# Mutating a nanobody against a bacterial Trp-rich protein

The target, a bacterial TIGR02450 family Trp-rich protein: MINRYDQKYNRVHLLNKSKWTAIKKVNGWRHFMVKDVNKKNKTVEMFAVCDRKSMMTIDISELKPKKKWIRGWHLL

The starting binder, a 112-residue nanobody: EVQLVESGGGLVQAGGSLRLSCVASGIVSDLEVMAWYRQPPGNERDWVATIPGDILLYADSVKGRFTVSRDNAKNTLYLQMNSLEPEDTATYYCWDFFRNIWGQGTLVTVSS

In silico complex, binder last:
């Protein structure tokens, strides 16, 4: 059954401080937080909560459940 | 200006316990993500535990032995360390994610 409540978000201001789990580890980490949202470019800056040097900028459209990301912090 | 001050370190024998405290002072806002790190003698700082309120994240080496918690009324982060091992010997630092600031550290020495 799809988890539709984990699927989105398009509401840009709700992404600030949002919590995400990478399905595949990114630079050894799974748990990230959005620290900055660029509404004009439709991107977010995400930082690993356990290593702030592990950061990335990604398109908001890439924050989709069950592709690369899960909303919230989960133990996989 | 936020300042982080750790305390509770000391000398303890293997198998023992210690509780570390990290008090945040100053204008304290956006402390939602805080962590404990440790720096063993002669080594880089290693991640120990991160607390946001929804889940608790631990390094594999401390899972089941260490517990992180928070008292928001006191702006205090805690690290309860049980079943201590000599490998846990390090200076323990509190860290604020948003400001990327560190406390001064508190030394934990675990003797065999």

The site combined strand residues of the target (Lys19, His31, Met33, Phe47) with loop residues (Trp29, Val49, Cys50, Arg52, Trp73). The nanobody met it with all three CDR loops and with framework residues Tyr37 and Trp47. Numbering is sequential along each chain.

All structures and binding changes were computed, not measured. Each mutant was compared with the working design, the best one up to that point.

## 1. Asp30Thr and Asp54Phe

Asp30Thr in CDR1 and Asp54Phe in CDR2 were together predicted to weaken binding. The aspartates had formed salt bridges with target Lys17 and Lys19, respectively. Neither replacement is charged, which may explain why the mutant could not be placed reliably on the target.

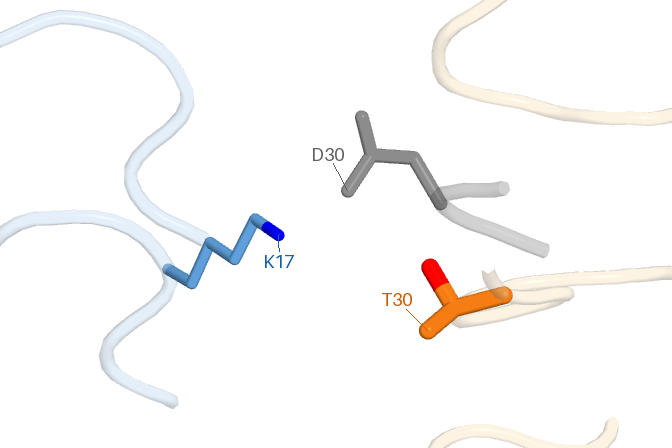
Asp30Thr near target Lys17, overlaid on the earlier pose, with the old side chain gray, the new one orange and target residues blue. These views use one predicted model apiece and draw its polar contacts as dashes; only those that persist from model to model count as bonds in the text.

## 2. Leu57Tyr

Leu57Tyr in CDR2 was expected to hurt. The leucine had rested against target His31 and Cys50, whereas the mutant had no dependable pose. A long, rigid ring may have been too bulky for that space.

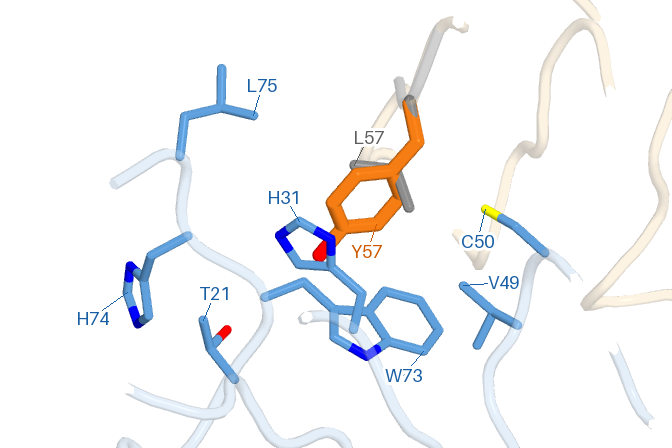
Leu57Tyr overlaid on the earlier pose, near target His31, Cys50 and Leu75.

## 3. Val33Ser and Phe97Tyr

Weaker binding was predicted for Val33Ser in CDR1 with Phe97Tyr in CDR3. Val33 had touched target Met33, Val49 and Trp73. Phe97 had lain against target Met33, Lys35, Phe47, Val49 and Arg52, with a backbone hydrogen bond to that arginine. Both mutations brought hydroxyls to a largely nonpolar patch, a possible reason why no convincing complex emerged.

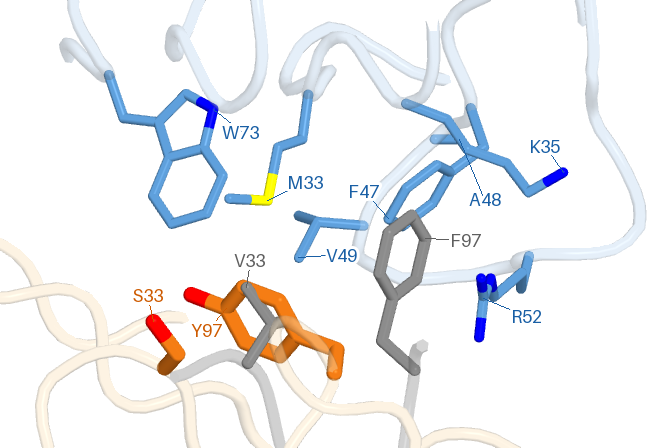
Val33Ser and Phe97Tyr with target Met33, Phe47, Val49 and Trp73.

## 4. Leu57Ser

The CDR2 mutation Leu57Ser was predicted to weaken binding, and left the pose uncertain. Serine is probably too short and polar to cover target His31 and Cys50 as leucine had. Taken with the tyrosine result, this suggested a preference for a medium-sized aliphatic side chain.

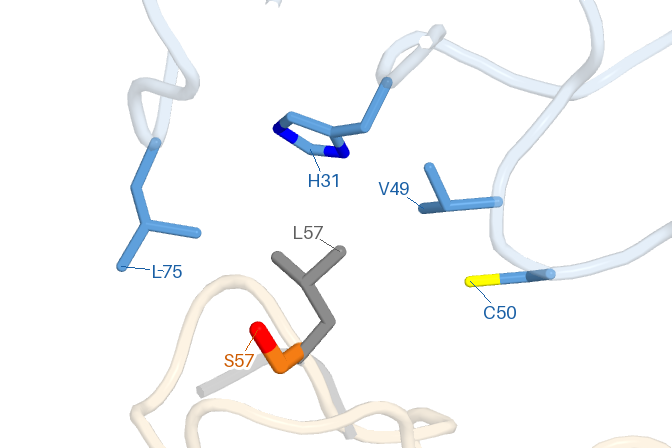
Leu57Ser overlaid on the earlier pose, near target His31 and Cys50.

## 5. Ile55Thr, Phe97Leu and Phe98Tyr

Combining Ile55Thr in CDR2 with Phe97Leu and Phe98Tyr in CDR3 was expected to hurt. Ile55 had contacted target His31 and Trp73, and Phe98 had met target Lys17, Met33 and Lys35 alongside Phe97. Each mutation shrank a hydrophobic side chain or made it more polar. No trustworthy pose remained to show which mattered.

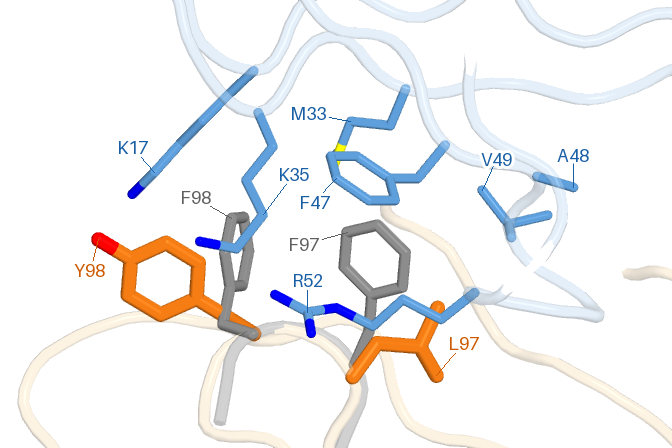
Phe97Leu and Phe98Tyr overlaid on the earlier pose, near target Lys17, Met33, Phe47 and Arg52.

## 6. Asp54Glu and Phe97Tyr

Asp54Glu with Phe97Tyr was predicted to weaken binding. Glutamate kept the charge that had paired with target Lys19 but lengthened its reach, while tyrosine added a hydroxyl to the well-packed CDR3 ring. The complex was again unresolved. Suspicion fell on tyrosine, though it was never tested alone.

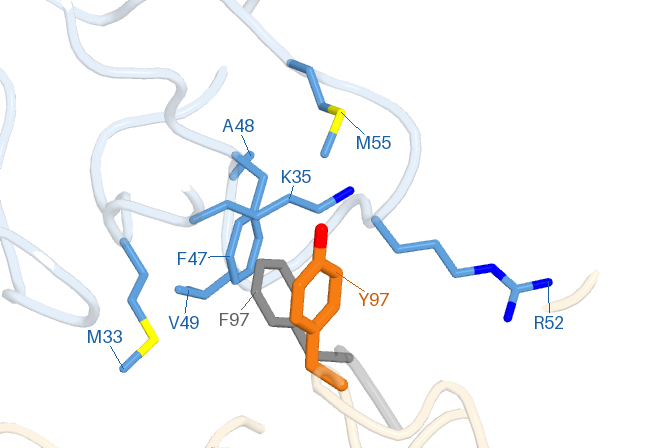
Phe97Tyr with target Met33, Phe47, Val49 and Arg52.

## 7. Thr50Met

Thr50Met in CDR2 was expected to hurt. The compact threonine had sat against target Val49 and Cys50, and the mutant lacked a reliable pose. There may have been little room for a longer side chain, even a hydrophobic one.

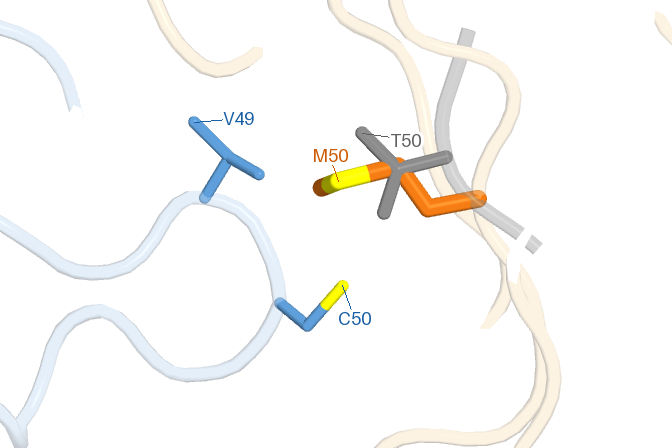
Thr50Met beside target Val49 and Cys50.

## 8. Glu32Gln and Asn100Thr

Pairing Glu32Gln in CDR1 with Asn100Thr in CDR3 was predicted to weaken binding. Glu32 had formed a salt bridge with target Lys19, and Asn100 had touched target Arg52. Glutamine keeps glutamate's shape without its charge, but either mutation could have accounted for the ill-defined pose.

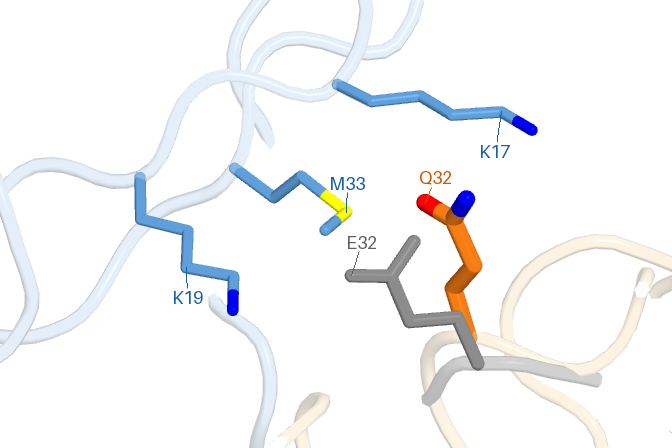
Glu32Gln overlaid on the earlier pose, near target Lys17, Lys19 and Met33.

## 9. Pro52Leu and Phe97Leu

Pro52Leu in CDR2 with Phe97Leu was predicted to leave binding about unchanged. Proline had touched only target Trp73, whereas Leu52 also reached target His31 and Val49. Leu97 exchanged the ring's broad contacts and the backbone hydrogen bond for contact with target Cys50 alone.

The pose shifted, bringing Ile55 to target His74 and Phe98 to target Phe47. It cost the Asp30 salt bridge, Tyr37's hydrogen bond to the target Cys50 backbone, and Trp47's contact with target Trp29. Gains and losses apparently cancelled, and the starting binder remained the working design.

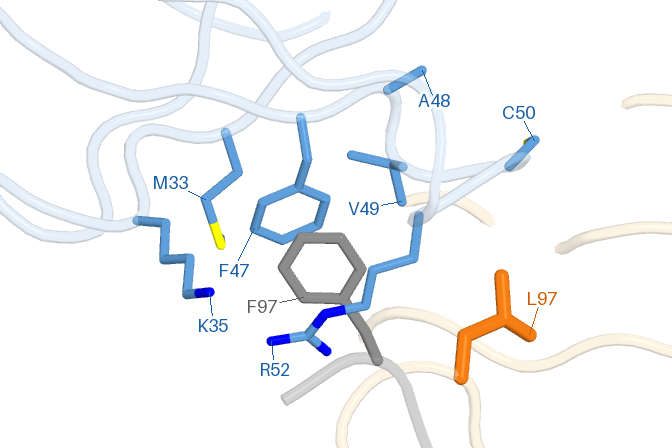
Phe97Leu with target Met33, Phe47, Cys50 and Arg52.

## 10. Val28Thr and Pro52Leu

Val28Thr in CDR1 with Pro52Leu was predicted to strengthen binding. Residue 28 made no lasting target contact before or after. Leu52 added target His31 to proline's contact with Trp73, and Ile55 gained target His74. Meanwhile Asp30 and Phe98 lost target Lys17, and Leu57 lost target Cys50.

Leucine's fuller coverage of the aromatic rings was the likelier cause, although it was not isolated. This mutant became the working design.

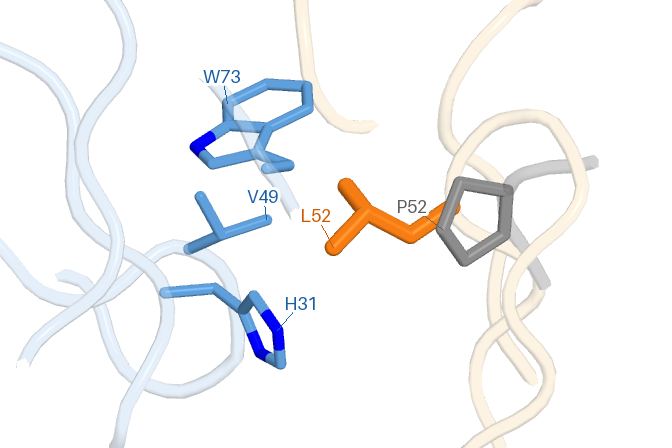
Pro52Leu with target His31, Val49 and Trp73, the old binder overlaid on the new pose.

## 11. Leu52Ile and Ile55Val

Two conservative CDR2 mutations, Leu52Ile and Ile55Val, were expected to hurt. Ile52 kept target His31 and Trp73 and added Val49. The shorter Val55 retained target His74 and Leu75 but lost Trp73, which binder Glu32 now touched. Shortening residue 55 or moving the branch at 52 may have loosened the fit.

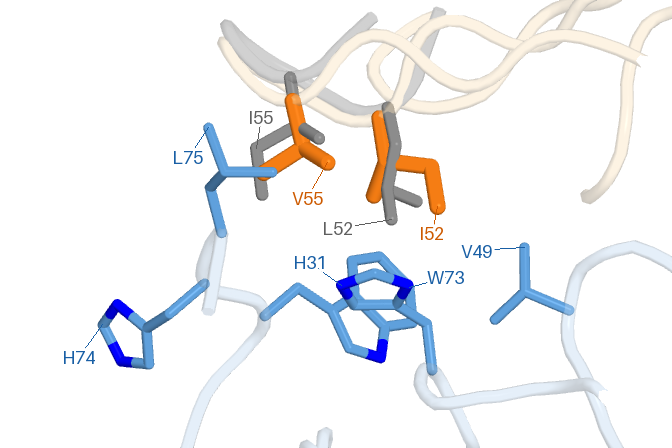
Leu52Ile and Ile55Val with target His31, Trp73, His74 and Leu75.

## 12. Thr50Glu and Leu52Val

Thr50Glu with Leu52Val was predicted to weaken binding greatly, and no credible pose was found. A longer, charged side chain replaced the threonine against target Cys50, while a shorter one replaced the leucine against target His31 and Trp73. Burying a charge and leaving a gap were both plausible costs.

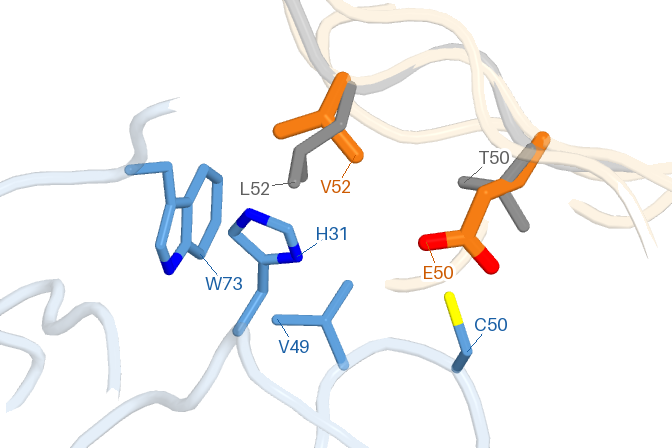
Thr50Glu and Leu52Val overlaid on the earlier pose, near target His31, Cys50 and Trp73.

## 13. Gly53Glu

Gly53Glu in CDR2 was expected to help. Glycine had made no steady contact, but glutamate formed a salt bridge with target Lys19 and lay against target Trp73. Binder Glu32 gave up its own bridge to that lysine. The advantage probably came from one side chain supplying both charge pairing and packing, and the mutation was carried forward.

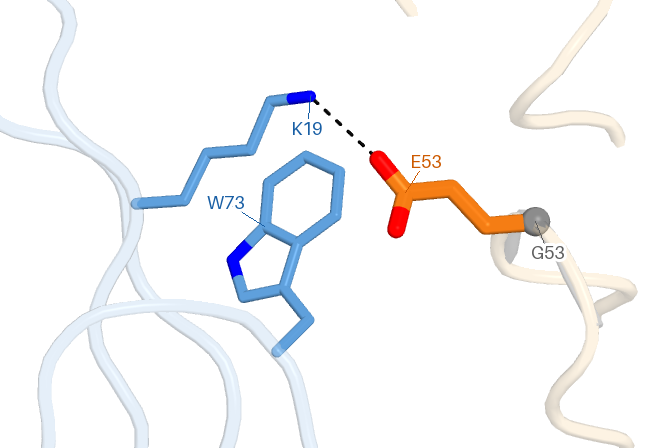
Gly53Glu with target Lys19 and Trp73.

## 14. Leu57Ile, Phe98Glu and Asn100Asp

Stronger binding was predicted for Leu57Ile, Phe98Glu and Asn100Asp together. Ile57 preserved the contact with target His31, and Leu52 gained target Val49. Phe98 had by now only grazed target Met33, and Glu98 had no stable partner. Asp100 touched target Arg52 less than asparagine had.

These contacts did not clearly explain the gain, though added negative charge may have suited the lysine- and arginine-rich target. All three mutations entered the working design.

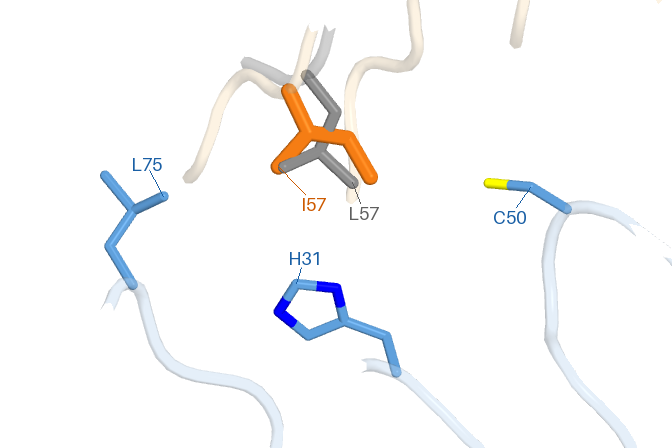
Leu57Ile with target His31, Cys50 and Leu75.

## 15. Leu52Val, Glu53Gly and Ile57Leu

Leu52Val, combined with the reversions Glu53Gly and Ile57Leu, was expected to hurt badly. Val52 no longer reached target His31, while Gly53 lost the bridge to target Lys19 and only brushed Trp73. Leu57 added target Cys50, Glu32 met target Lys19 and Trp73, and Trp95 met target Arg52. These gains apparently could not replace the trimmed CDR2 side chains.

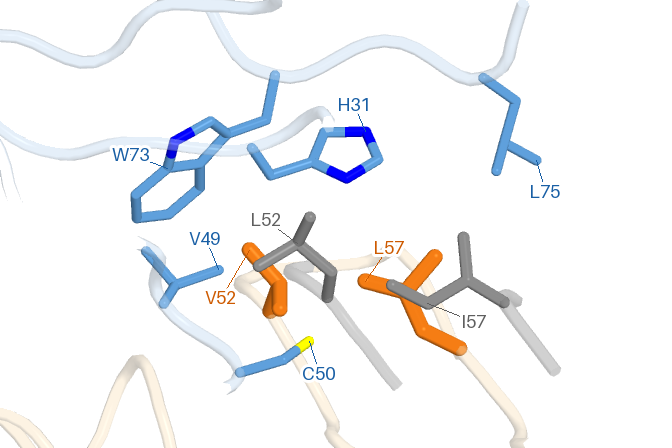
Leu52Val and Ile57Leu with target His31, Val49, Cys50 and Trp73.

## 16. Ile55Val, Ile57Leu and Trp95Ile

A large loss of binding was predicted for Ile55Val and Ile57Leu with Trp95Ile in CDR3. Val55 lost target Leu75, Leu57 kept target His31, and Ile95 lost tryptophan's faint contacts with target Val49 and Arg52. Although Glu32 regained target Lys19, the unmutated Phe97 stopped packing against target Met33, Phe47 and Arg52. Trp95 may therefore have been bracing Phe97.

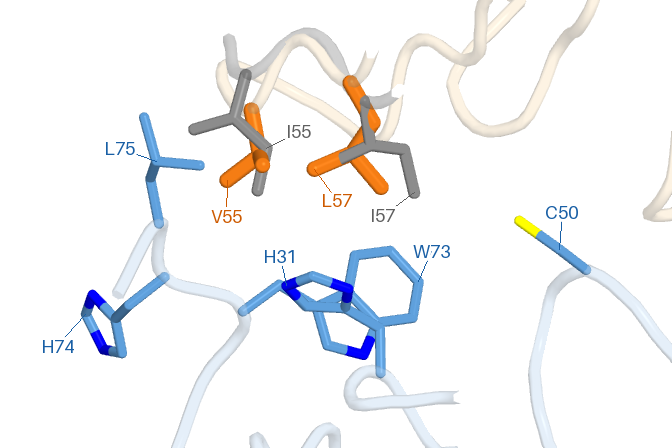
Ile55Val and Ile57Leu with target His31, Trp73, His74 and Leu75.

## 17. Leu52Val

On its own, Leu52Val was predicted to weaken binding sharply. Leucine had spanned target His31, Val49 and Trp73, and the mutant could not be positioned with confidence. Valine is shorter and branches next to the backbone, so it probably could not fill the same space. This mutation may also have accounted for much of the loss in mutants 12 and 15.

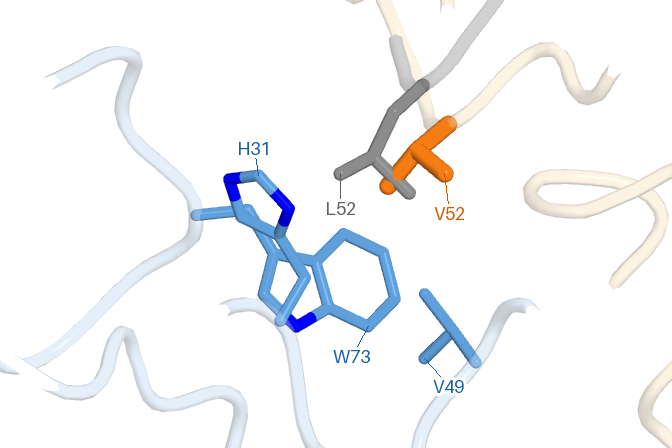
Leu52Val with target His31, Val49 and Trp73.

## 18. Ile55Trp, Phe97Asp and Asp100Lys

Ile55Trp, Phe97Asp and Asp100Lys were together expected to hurt severely. Tryptophan added bulk where isoleucine had met target Trp73, His74 and Leu75. Aspartate replaced the ring against target Met33, Phe47 and Val49 with a charge, and lysine put a like charge near target Arg52. Any of these could have explained the absence of a dependable pose.

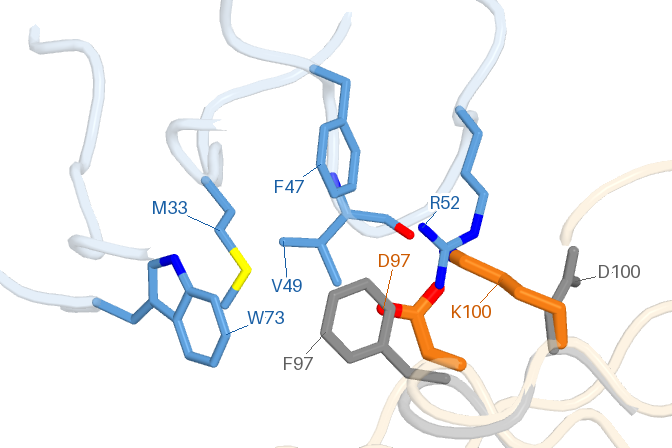
Phe97Asp and Asp100Lys overlaid on the earlier pose, near target Met33, Phe47, Val49 and Arg52.

## The final design

Mutant 14 was the best overall, carrying Val28Thr, Pro52Leu, Gly53Glu, Leu57Ile, Phe98Glu and Asn100Asp. It was predicted to bind far more strongly than the starting nanobody, with moderate confidence in the interface.

Its sequence: EVQLVESGGGLVQAGGSLRLSCVASGITSDLEVMAWYRQPPGNERDWVATILEDILIYADSVKGRFTVSRDNAKNTLYLQMNSLEPEDTATYYCWDFERDIWGQGTLVTVSS

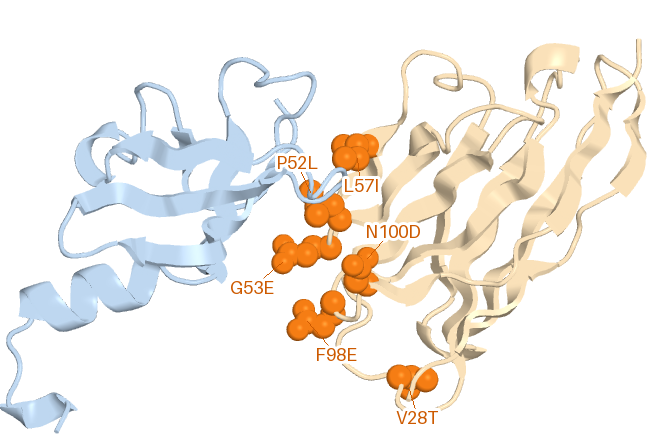
The final complex, with the target pale blue, the binder pale orange and side chains that differ from the start as orange spheres.

## What the target wants from a binder

The predictions favored medium-sized aliphatic side chains in CDR2: Leu52 across target His31, Val49 and Trp73, Ile55 against target Trp73, His74 and Leu75, and Ile57 against target His31. They also favored glutamate at binder position 53, pairing with target Lys19 while lying on Trp73. The salt bridge to target Lys17 appeared dispensable.

In CDR3, the preferred designs kept Phe97 against target Met33, Phe47, Val49 and Arg52, with its backbone hydrogen bond and possible support from Trp95. Acids at binder positions 98 and 100 were accommodated without clear pairing. Binder Val33 lay on target Trp73, Trp47 on target Trp29, and Tyr37, Trp47 and the compact Thr50 all met target Cys50.

Single mutations argued against valine at binder position 52, methionine at 50, and tyrosine or serine at 57. Combined mutations argued less firmly against shortening Ile55 or making position 97 polar. Overall, the predictions favored closely fitted nonpolar side chains, with an acid placed to reach target Lys19.